# Nanobody design against a Xanthocytophaga thioredoxin family protein

Target, a thioredoxin family protein from Xanthocytophaga: MKKISELDFSNEVIQTDGLQIVHFYNPYSSHSNDTDMILEELYKTHNDVNFFKINLLHCGMLCDRYGISLPCVLVFENGVLQDLLQDVITKDTLVTKLTSLLSSN

Starting nanobody, numbered sequentially along its chain: EVQLQASGGGFVQPGGSLRLSCAASGSTRRFLAMGWFRQAPGKEREFVSAIIDVSGVRSYYADSVKGRFTISRDNSKNTVYLQMNSLRAEDTATYYCAPGGPFNNKGAERYWGQGTQVTVSS

A model of the two together, with the target as the first chain:
């Protein structure tokens, strides 16, 4: 799963077609570690989806623009923010969400 | 395909007010970031305002409209509003709503429906 900075965000997420999943992680949070493990597993099985992670402690501009104050997973489709997945998330919930988004296209 | 319908435009004198509405059609999907954009004849579309609800509600405004325009959202109706006060001639444009927040992204253009005309003239 590709680690990006807020400087890369526009090119990698906003200006890119298709589905982008962005994990805003806190390196000191066990919930972020659990979410990261789930996303890494899905990354291996979903080649048509782009997965990114960005350090929440180093993305002040994006956090201000999106009102992000806690670890979360944002779902972008064709550069448009489609969904928010909060802290603790199950693999089944995320798979269900991805299936819905891909089938609507 | 989801399209966003802007409504509420009209003719108004300088100093007047209008309230625009933006509603989604054909989708149950909720957009966490919604924006207002406008385009005057012969000019490029420009950002006006955005509302984002990720870890709390945050609103953005172009410098030209700060203090005069207020964006708001009614989640129960999946509707976004733009209250425009103290209107000026330079606010004359077609107003569009789209997902995407304050970022200029090409993907948001897929959701633009017909805009609503705002004309400020004496």
């Amino acid at each position: 799963m590709k680690k990006i900075s807020e400087l890369d965000f526009s090119n990698e997420v906003i200006q890119t077609d298709g589905l982008q999943i962005v994990h805003f992680y806190n390196p000191y949070s066990s919930h972020s570690n659990d979410t990261d493990m789930i996303l890494e597993e899905l990354y291996k099985t979903h080649n048509d989806v782009n997965f990114f992670k960005i350090n929440l402690l180093h993305c002040g501009m994006l956090c201000d623009r999106y009102g992000i104050s806690l670890p979360c997973v944002l779902v972008f489709e064709n550069g448009v923010l489609q969904d928010l997945l909060q802290d603790v998330i199950t693999k089944d919930t995320l798979v269900t969400k991805l299936t819905s988004l891909l089938s609507s296209n | 395909e989801v399209q966003l319908q802007a409504s509420g435009g009209g003719f108004v004198q300088p100093g007047g007010s209008l309230r625009l509405s933006c509603a989604a059609s054909g989708s149950t999907r909720r957009f966490l970031a919604m924006g207002w954009f406008r385009q005057a004849p012969g000019k490029e579309r420009e950002f006006v305002s955005a509302i984002i609800d990720v870890s709390g509600v945050r609103s953005y405004y172009a410098d030209s409209v700060k203090g005069r325009f207020t964006i708001s959202r009614d989640n129960s109706k999946n509707t976004v509003y733009l209250q425009m006060n103290s209107l000026r001639a330079e606010d004359t444009a077609t107003y569009y709503c789209a997902p995407g927040g304050p970022f200029n992204n090409k993907g948001a253009e897929r959701y633009w429906g017909q805009g609503t005309q705002v004309t400020v003239s004496s």

All structures and changes in binding described here are computed predictions, and none has been checked by experiment.

## The CDR2 and CDR3 loops

Design 1 mutates the starting nanobody's CDR2 with I52→Y and V54→I, and scores below this parent. Both side chains grow, but neither the parent nor the variant has a reliably modelled position on the target, so there are no contacts to compare.

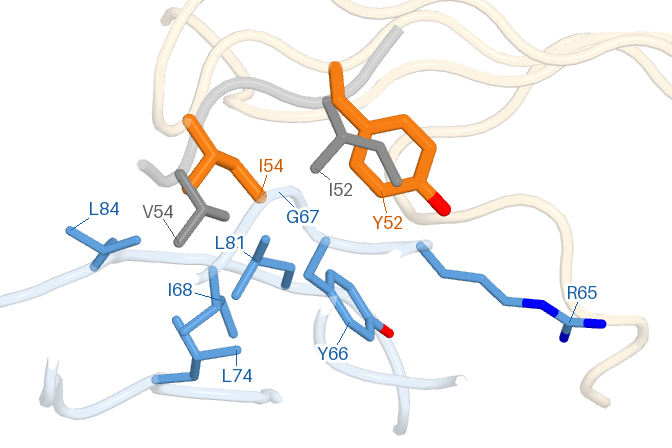
Binder mutations I52→Y and V54→I near target Y66, I68 and L81, with old side chains in gray, new ones in orange and target residues in blue. Throughout, dashed lines are the polar contacts of just the one model drawn; the text counts only contacts that most of the models share.

Design 2 combines I52→Y and S55→D in CDR2 with P99→M in CDR3. The predicted effect is negative. It adds an acid and removes proline's backbone constraint, but the binder's placement stays uncertain.

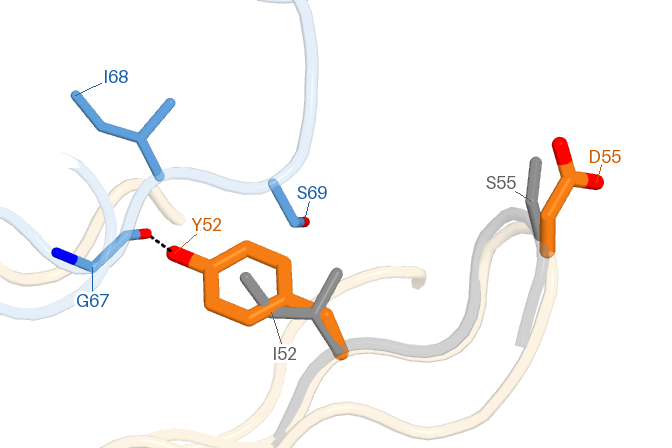
I52→Y and S55→D near target G67, I68 and S69, with the parent overlaid on the new pose.

With P99→E and A108→N, design 3 scores below the parent. CDR3 becomes more polar, with no dependable target partner for either new group.

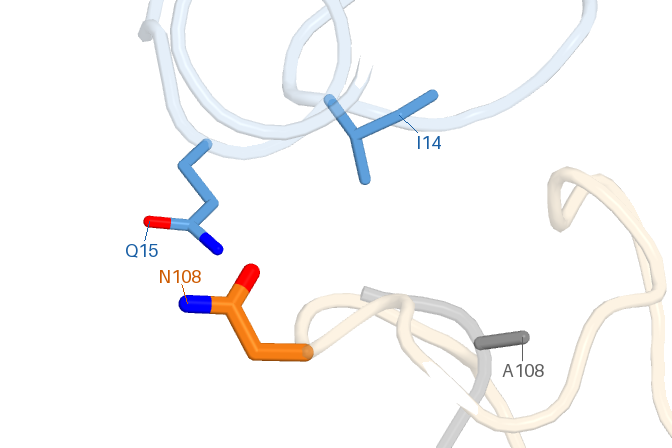
A108→N near target I14 and Q15, with the parent overlaid on the new pose.

## CDR1 and its neighbours

Design 4 makes R29→I and R30→I in CDR1 and G56→P in CDR2, and the predicted effect is negative. Trading positive charges for hydrophobic groups while stiffening CDR2 leaves the docking unresolved.

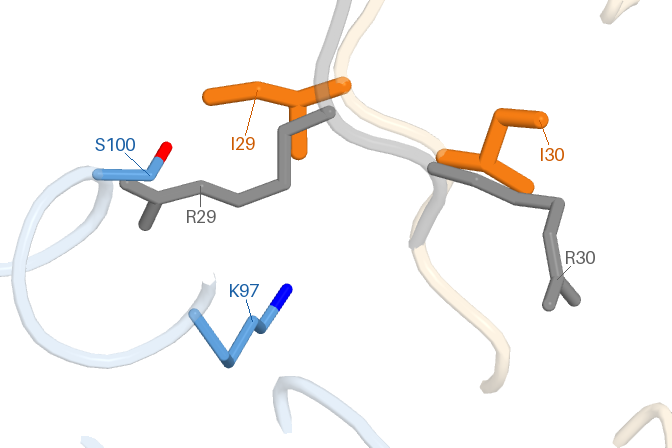
R29→I and R30→I near target K97 and S100, with the parent overlaid on the new pose.

Design 5 carries R30→S and L32→Y in CDR1 and R58→G in CDR2. It scores below the parent. An aromatic ring arrives as arginines leave, and without a trustworthy complex their effects cannot be told apart.

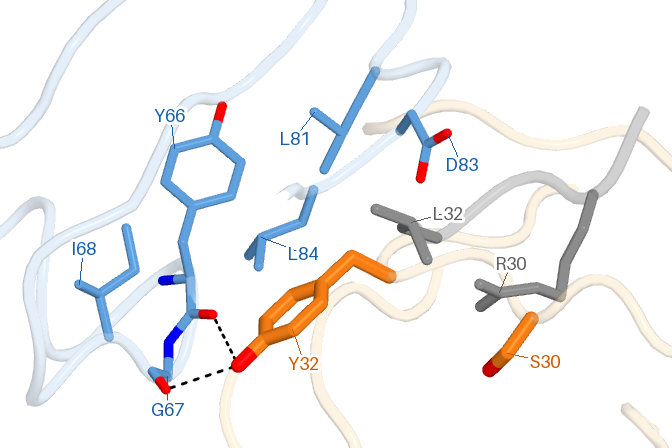
R30→S and L32→Y near target Y66, L81, D83 and L84.

For design 6, L32→N and S55→N, the predicted effect is negative. Small amides in CDR1 and CDR2 can form hydrogen bonds, but the model settles on no site for them.

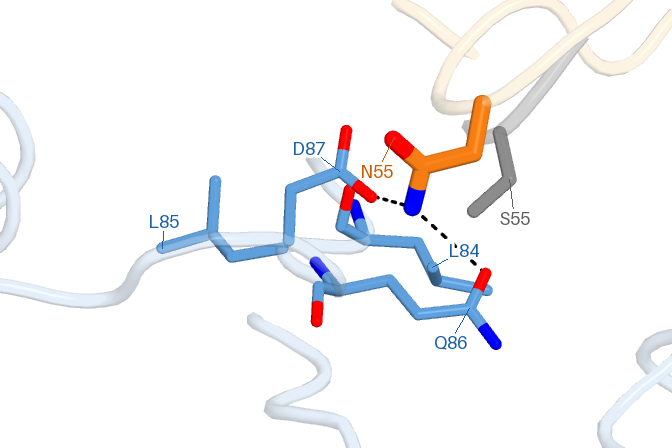
S55→N near target L84, L85, Q86 and D87, with the parent overlaid on the new pose.

Design 7 pairs F31→I and L32→S in CDR1 with G100→H in CDR3, and scores below the parent. CDR1 gives up hydrophobic surface, though the placement is too doubtful to tie the result to that loss.

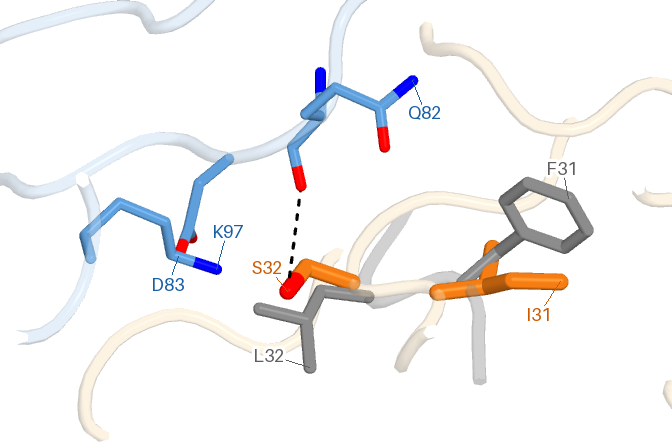
F31→I and L32→S near target Q82, D83 and K97, with the parent overlaid on the new pose.

## CDR3 and the loops beside it

Design 8 introduces S55→R in CDR2 and N105→S and Y111→H in CDR3. The predicted effect is negative. Neither the long cation nor the smaller CDR3 side chains find a reliable partner.

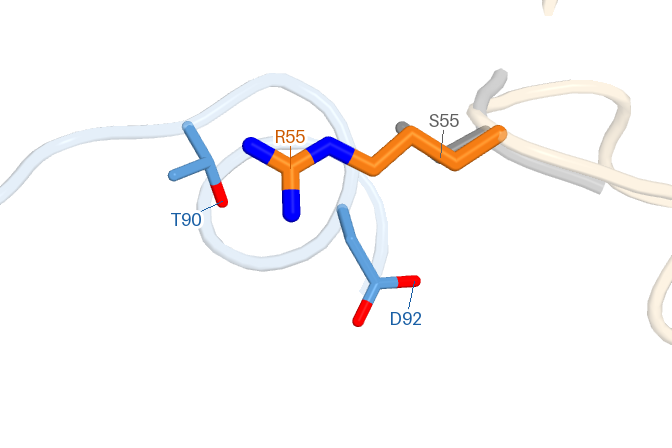
S55→R near target T90 and D92, with the parent overlaid on the new pose.

Design 9, with V54→G, F103→A and N105→P, scores below the parent. It strips side-chain bulk from CDR2 and CDR3, and the binder's orientation remains undetermined.

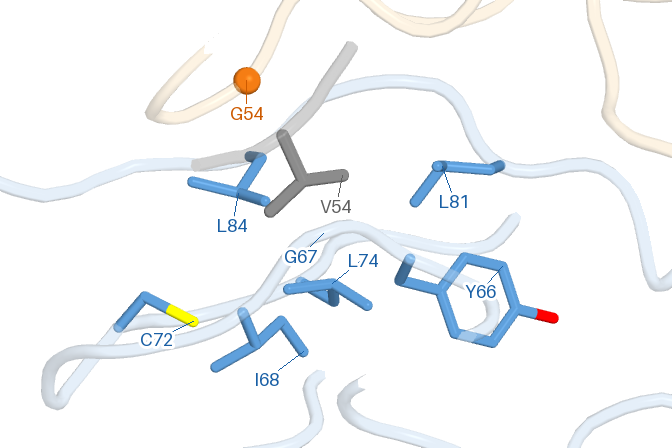
V54→G near target Y66, I68, L74, L81 and L84.

In design 10, V54→R, S55→D and F103→R have a negative predicted effect. These charged residues would be costly to bury without partners, but no credible complex is available to test that explanation.

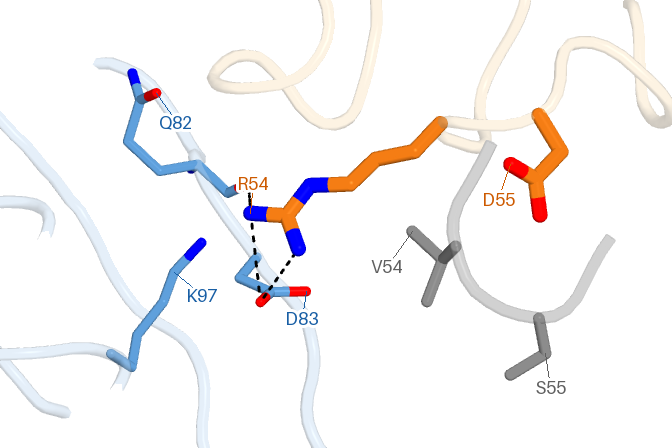
V54→R and S55→D near target Q82, D83 and K97, with the parent overlaid on the new pose.

Design 11 makes only P99→V, near the start of CDR3, and scores below the parent. Valine, like methionine and glutamate in the earlier combinations, yields no defined interface. Proline may help shape the loop, although no contacts show this.

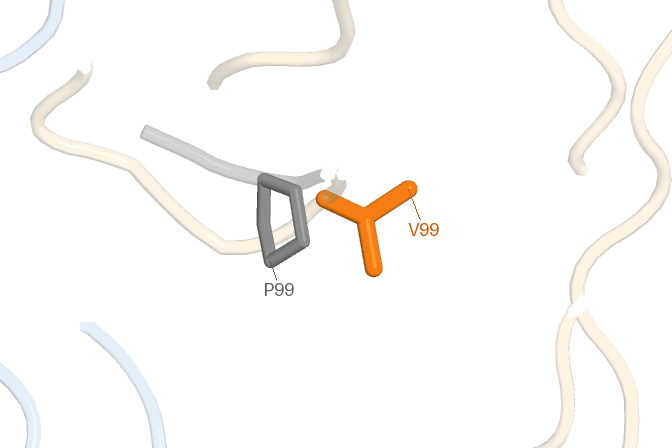
P99→V with the parent overlaid on the new pose and no target residue close enough to draw.

Design 12 tries L32→K in CDR1 and R110→Y in CDR3, and the predicted effect is negative. Moving a positive charge from one loop to the other leaves the site unsettled. The starting nanobody is still the parent.

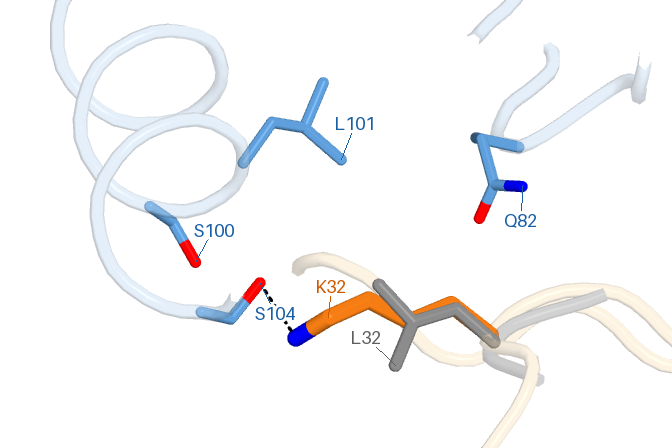
L32→K near target Q82, S100, L101 and S104, with the parent overlaid on the new pose.

Design 13 makes only S55→F in CDR2, and scores above the parent. The serine version had no dependable placement, whereas F55 rests against the target's I68, L70, C72, L84 and Q86. This patch is largely nonpolar, so a broad hydrophobic ring plausibly supplies an anchor that serine cannot. Aspartate, asparagine and arginine here also gave no defined complex, though each came with other mutations. Design 13 becomes the parent.

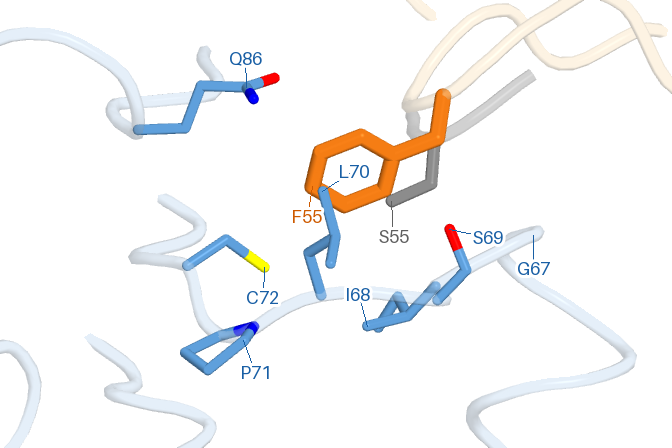
S55→F near target I68, L70, C72 and Q86.

Design 14 adds G107→S in CDR3, and the modelled interface deteriorates. G107 only grazes the target's N78 and V80, yet with serine the binder can no longer be placed reliably. Such marginal contacts do not explain the result, and G107 stays in the parent.

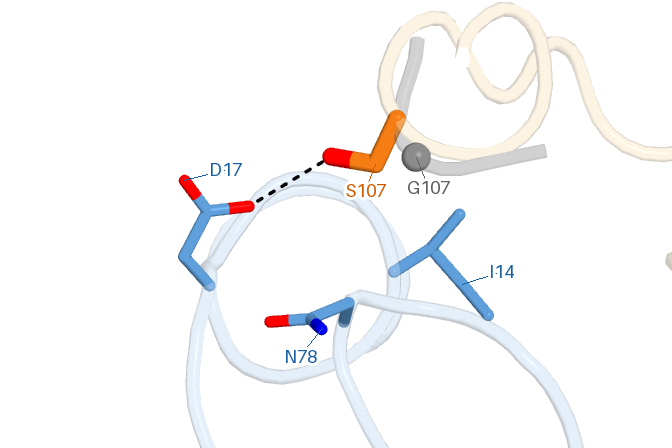
G107→S near target I14, D17 and N78.

## The target's central strand and flanking loops

Design 15 combines L32→F in CDR1 with F103→E in CDR3, and scores far above the parent. L32 lay along the target's strand at L81, D83 and L84; F32 keeps these contacts and reaches Q82, probably because its flat ring covers more of the strand. F103 sat among target F9, I14, L62, R65 and Y66, while E103 exchanges that packing for a salt bridge with R65.

CDR2 shifts too. Binder I52 meets target R65, V54 moves from target L84 to L81, and F55 gains a backbone-to-backbone hydrogen bond with target Y66. F55 loses target L70, and binder R58 loses target G67. The gain may reflect a better seating of the whole binder, and neither mutation can take the credit alone. Both are carried forward.

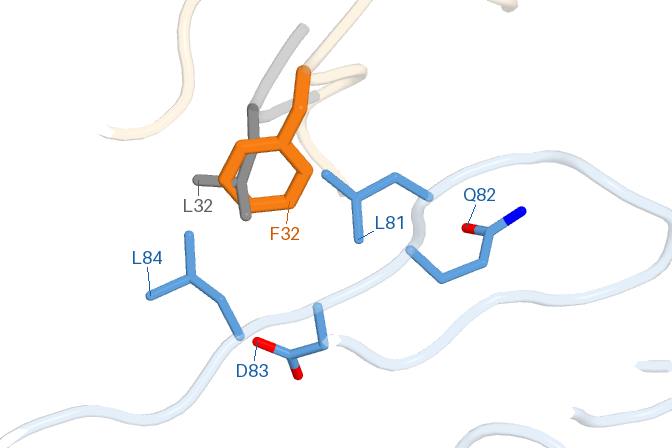
L32→F beside target L81, Q82, D83 and L84.

Design 16 brings V54→A in CDR2 together with N104→L and G107→Y in CDR3, and the modelled interface improves. A54 keeps valine's contact with target Y66 but no longer reaches L81. L104 retains the hydrogen bond to target Q15, which uses the binder's backbone and so needs no particular side chain. Y107 brushes target D17, where G107 brushed N78. A residue this large fits, so simple crowding is an unlikely reason for the earlier serine result.

The clearer gains are elsewhere. Binder R29 forms a salt bridge with target E77, E103 hydrogen-bonds to target Q15, and N105 swaps packing against target I14 for a hydrogen bond to its backbone. The mutations may work indirectly by letting these polar groups line up, but their shares are unknown. Design 16 becomes the parent.

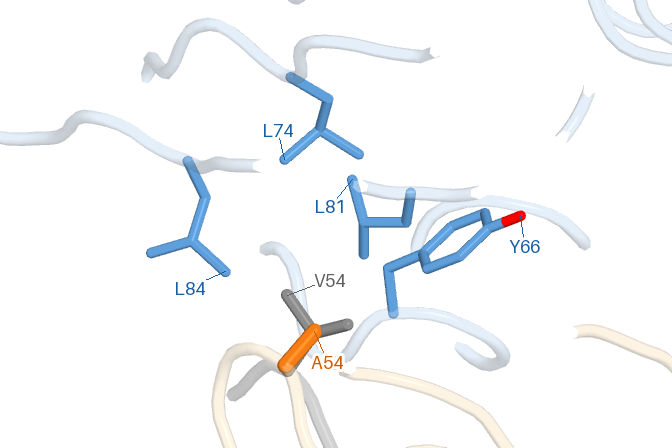
V54→A near target Y66, L74, L81 and L84.

Design 17 makes only N105→W in CDR3, and the predicted effect is strongly negative. N105 hydrogen-bonds to the target's backbone at I14 and T16, hydrogen-bonds to D17 and leans on N78. With tryptophan, the model loses any reliable docking. A compact amide can both donate and accept hydrogen bonds along this loop, while a bulky indole probably cannot fit the space or replace that network. N105 is kept.

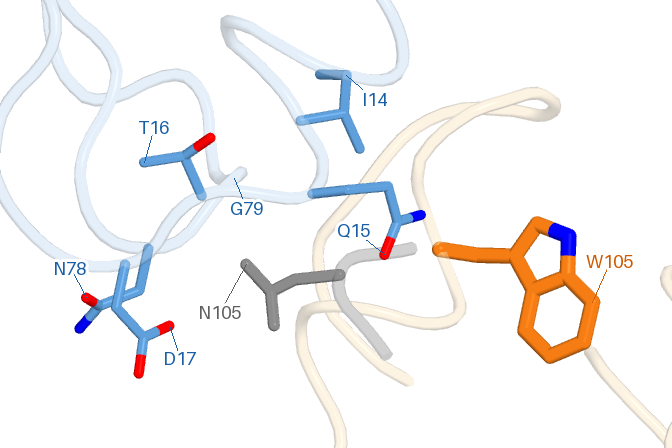
N105→W near target I14, T16, D17 and N78, with the variant overlaid on the parent's pose.

Design 18 carries F55→I in CDR2 and P102→T and E103→D in CDR3. It scores far below the parent. I55 preserves the backbone bond to target Y66 and contacts with G67, I68, L84 and Q86, but loses C72. P102 rested on target R65, which T102 hardly reaches.

In this parent, E103 hydrogen-bonds to target S10 and Q15 and lies against I14. D103 only skims S10 and I14, suggesting that the same charge on a shorter side chain is not enough. Binder Y107 gains target T16, while N105 loses target N78. Every mutated position gives up some contact, so the drop cannot be assigned to one, and the parent stands.

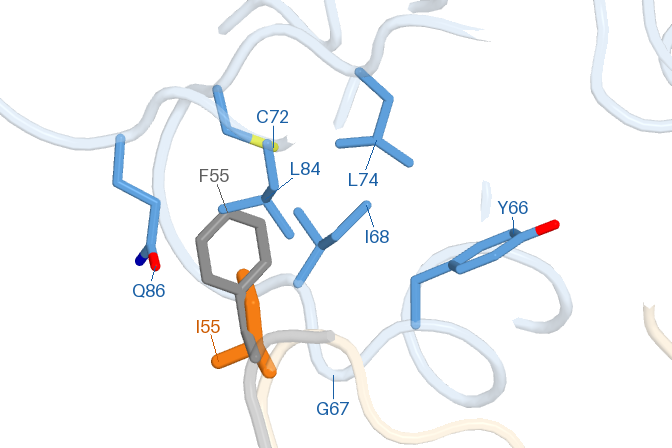
F55→I near target Y66, I68, C72, L84 and Q86.

Design 19 makes F31→Y and F32→W in CDR1 and K106→R in CDR3, and the modelled interface deteriorates. F31 lay against target V80, whereas Y31 holds no consistent contact, perhaps because its hydroxyl suits that nonpolar spot poorly. W32 covers the same L81–L84 stretch of the target as F32 and adds a hydrogen bond to Q82's backbone. R106 keeps lysine's backbone bond to target Q15 and adds a bond to that residue's backbone.

Binder Y107 picks up target T16 and N78, but N105 loses N78 and binder Y111 loses target V80. Uncovering V80 may outweigh the new hydrogen bonds, although no mutation is tested alone. None is kept.

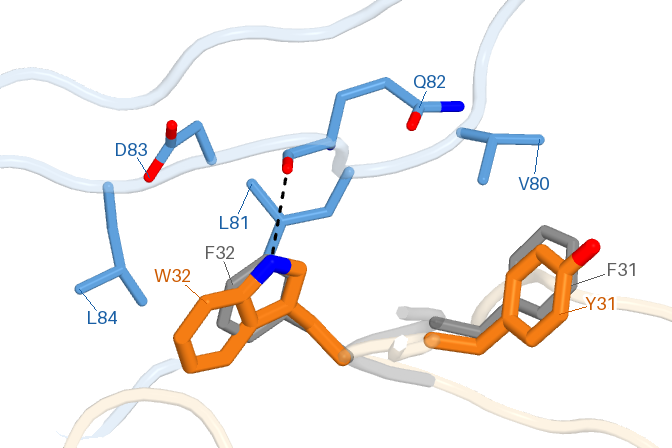
F31→Y and F32→W near target V80, L81, Q82, D83 and L84.

## The whole interface

Design 16 is the best overall, carrying L32→F, V54→A, S55→F, F103→E, N104→L and G107→Y. It scores far above the starting nanobody, and its interface is predicted with confidence.

Final sequence: EVQLQASGGGFVQPGGSLRLSCAASGSTRRFFAMGWFRQAPGKEREFVSAIIDAFGVRSYYADSVKGRFTISRDNSKNTVYLQMNSLRAEDTATYYCAPGGPELNKYAERYWGQGTQVTVSS

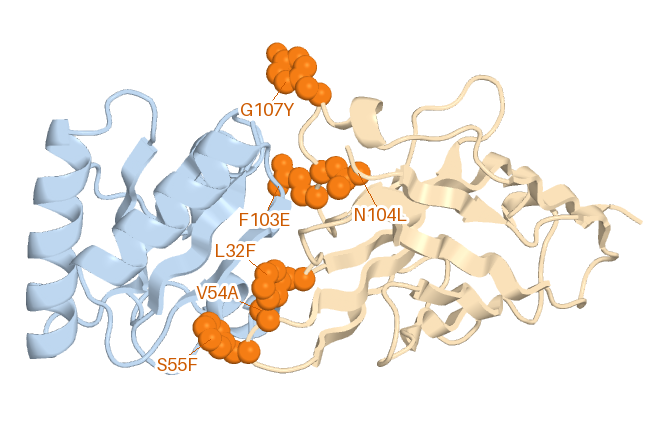
The final complex, with the target in pale blue, the binder in pale orange and side chains that differ from the start as orange spheres.

The predictions favor aromatic cover for the target's nonpolar surface. Binder F55 has the clearest support, as its introduction alone gives a defined complex. It sits against target G67, I68, C72, L84 and Q86, with its backbone bonded to Y66. Binder F32 covers the target's L81–L84 strand, while F31, P99 and Y111 gather around V80. Nearby, binder I52 and the small A54 meet target Y66, and I52, Y60 and P102 lie against R65. Binder R58 and Y60 also hydrogen-bond to the target's backbone at D64 and R65, respectively.

Along the target's S10–D17 stretch, the predictions favor polar groups of suitable length. These are a compact asparagine at binder position 105 and a glutamate at 103 that reaches S10 and Q15, supported by backbone bonds from L104 and K106 to Q15. Binder R29 and R110 supply positive charges for target E77 and D17, though neither salt bridge is tested in isolation.

The predictions argue most directly against tryptophan at binder position 105, serine at 107 and, on the starting nanobody, valine at 99. With less certainty, they disfavor shortening E103, replacing the rings of F55 or P102, and giving up contact with target V80 in exchange for extra hydrogen bonds.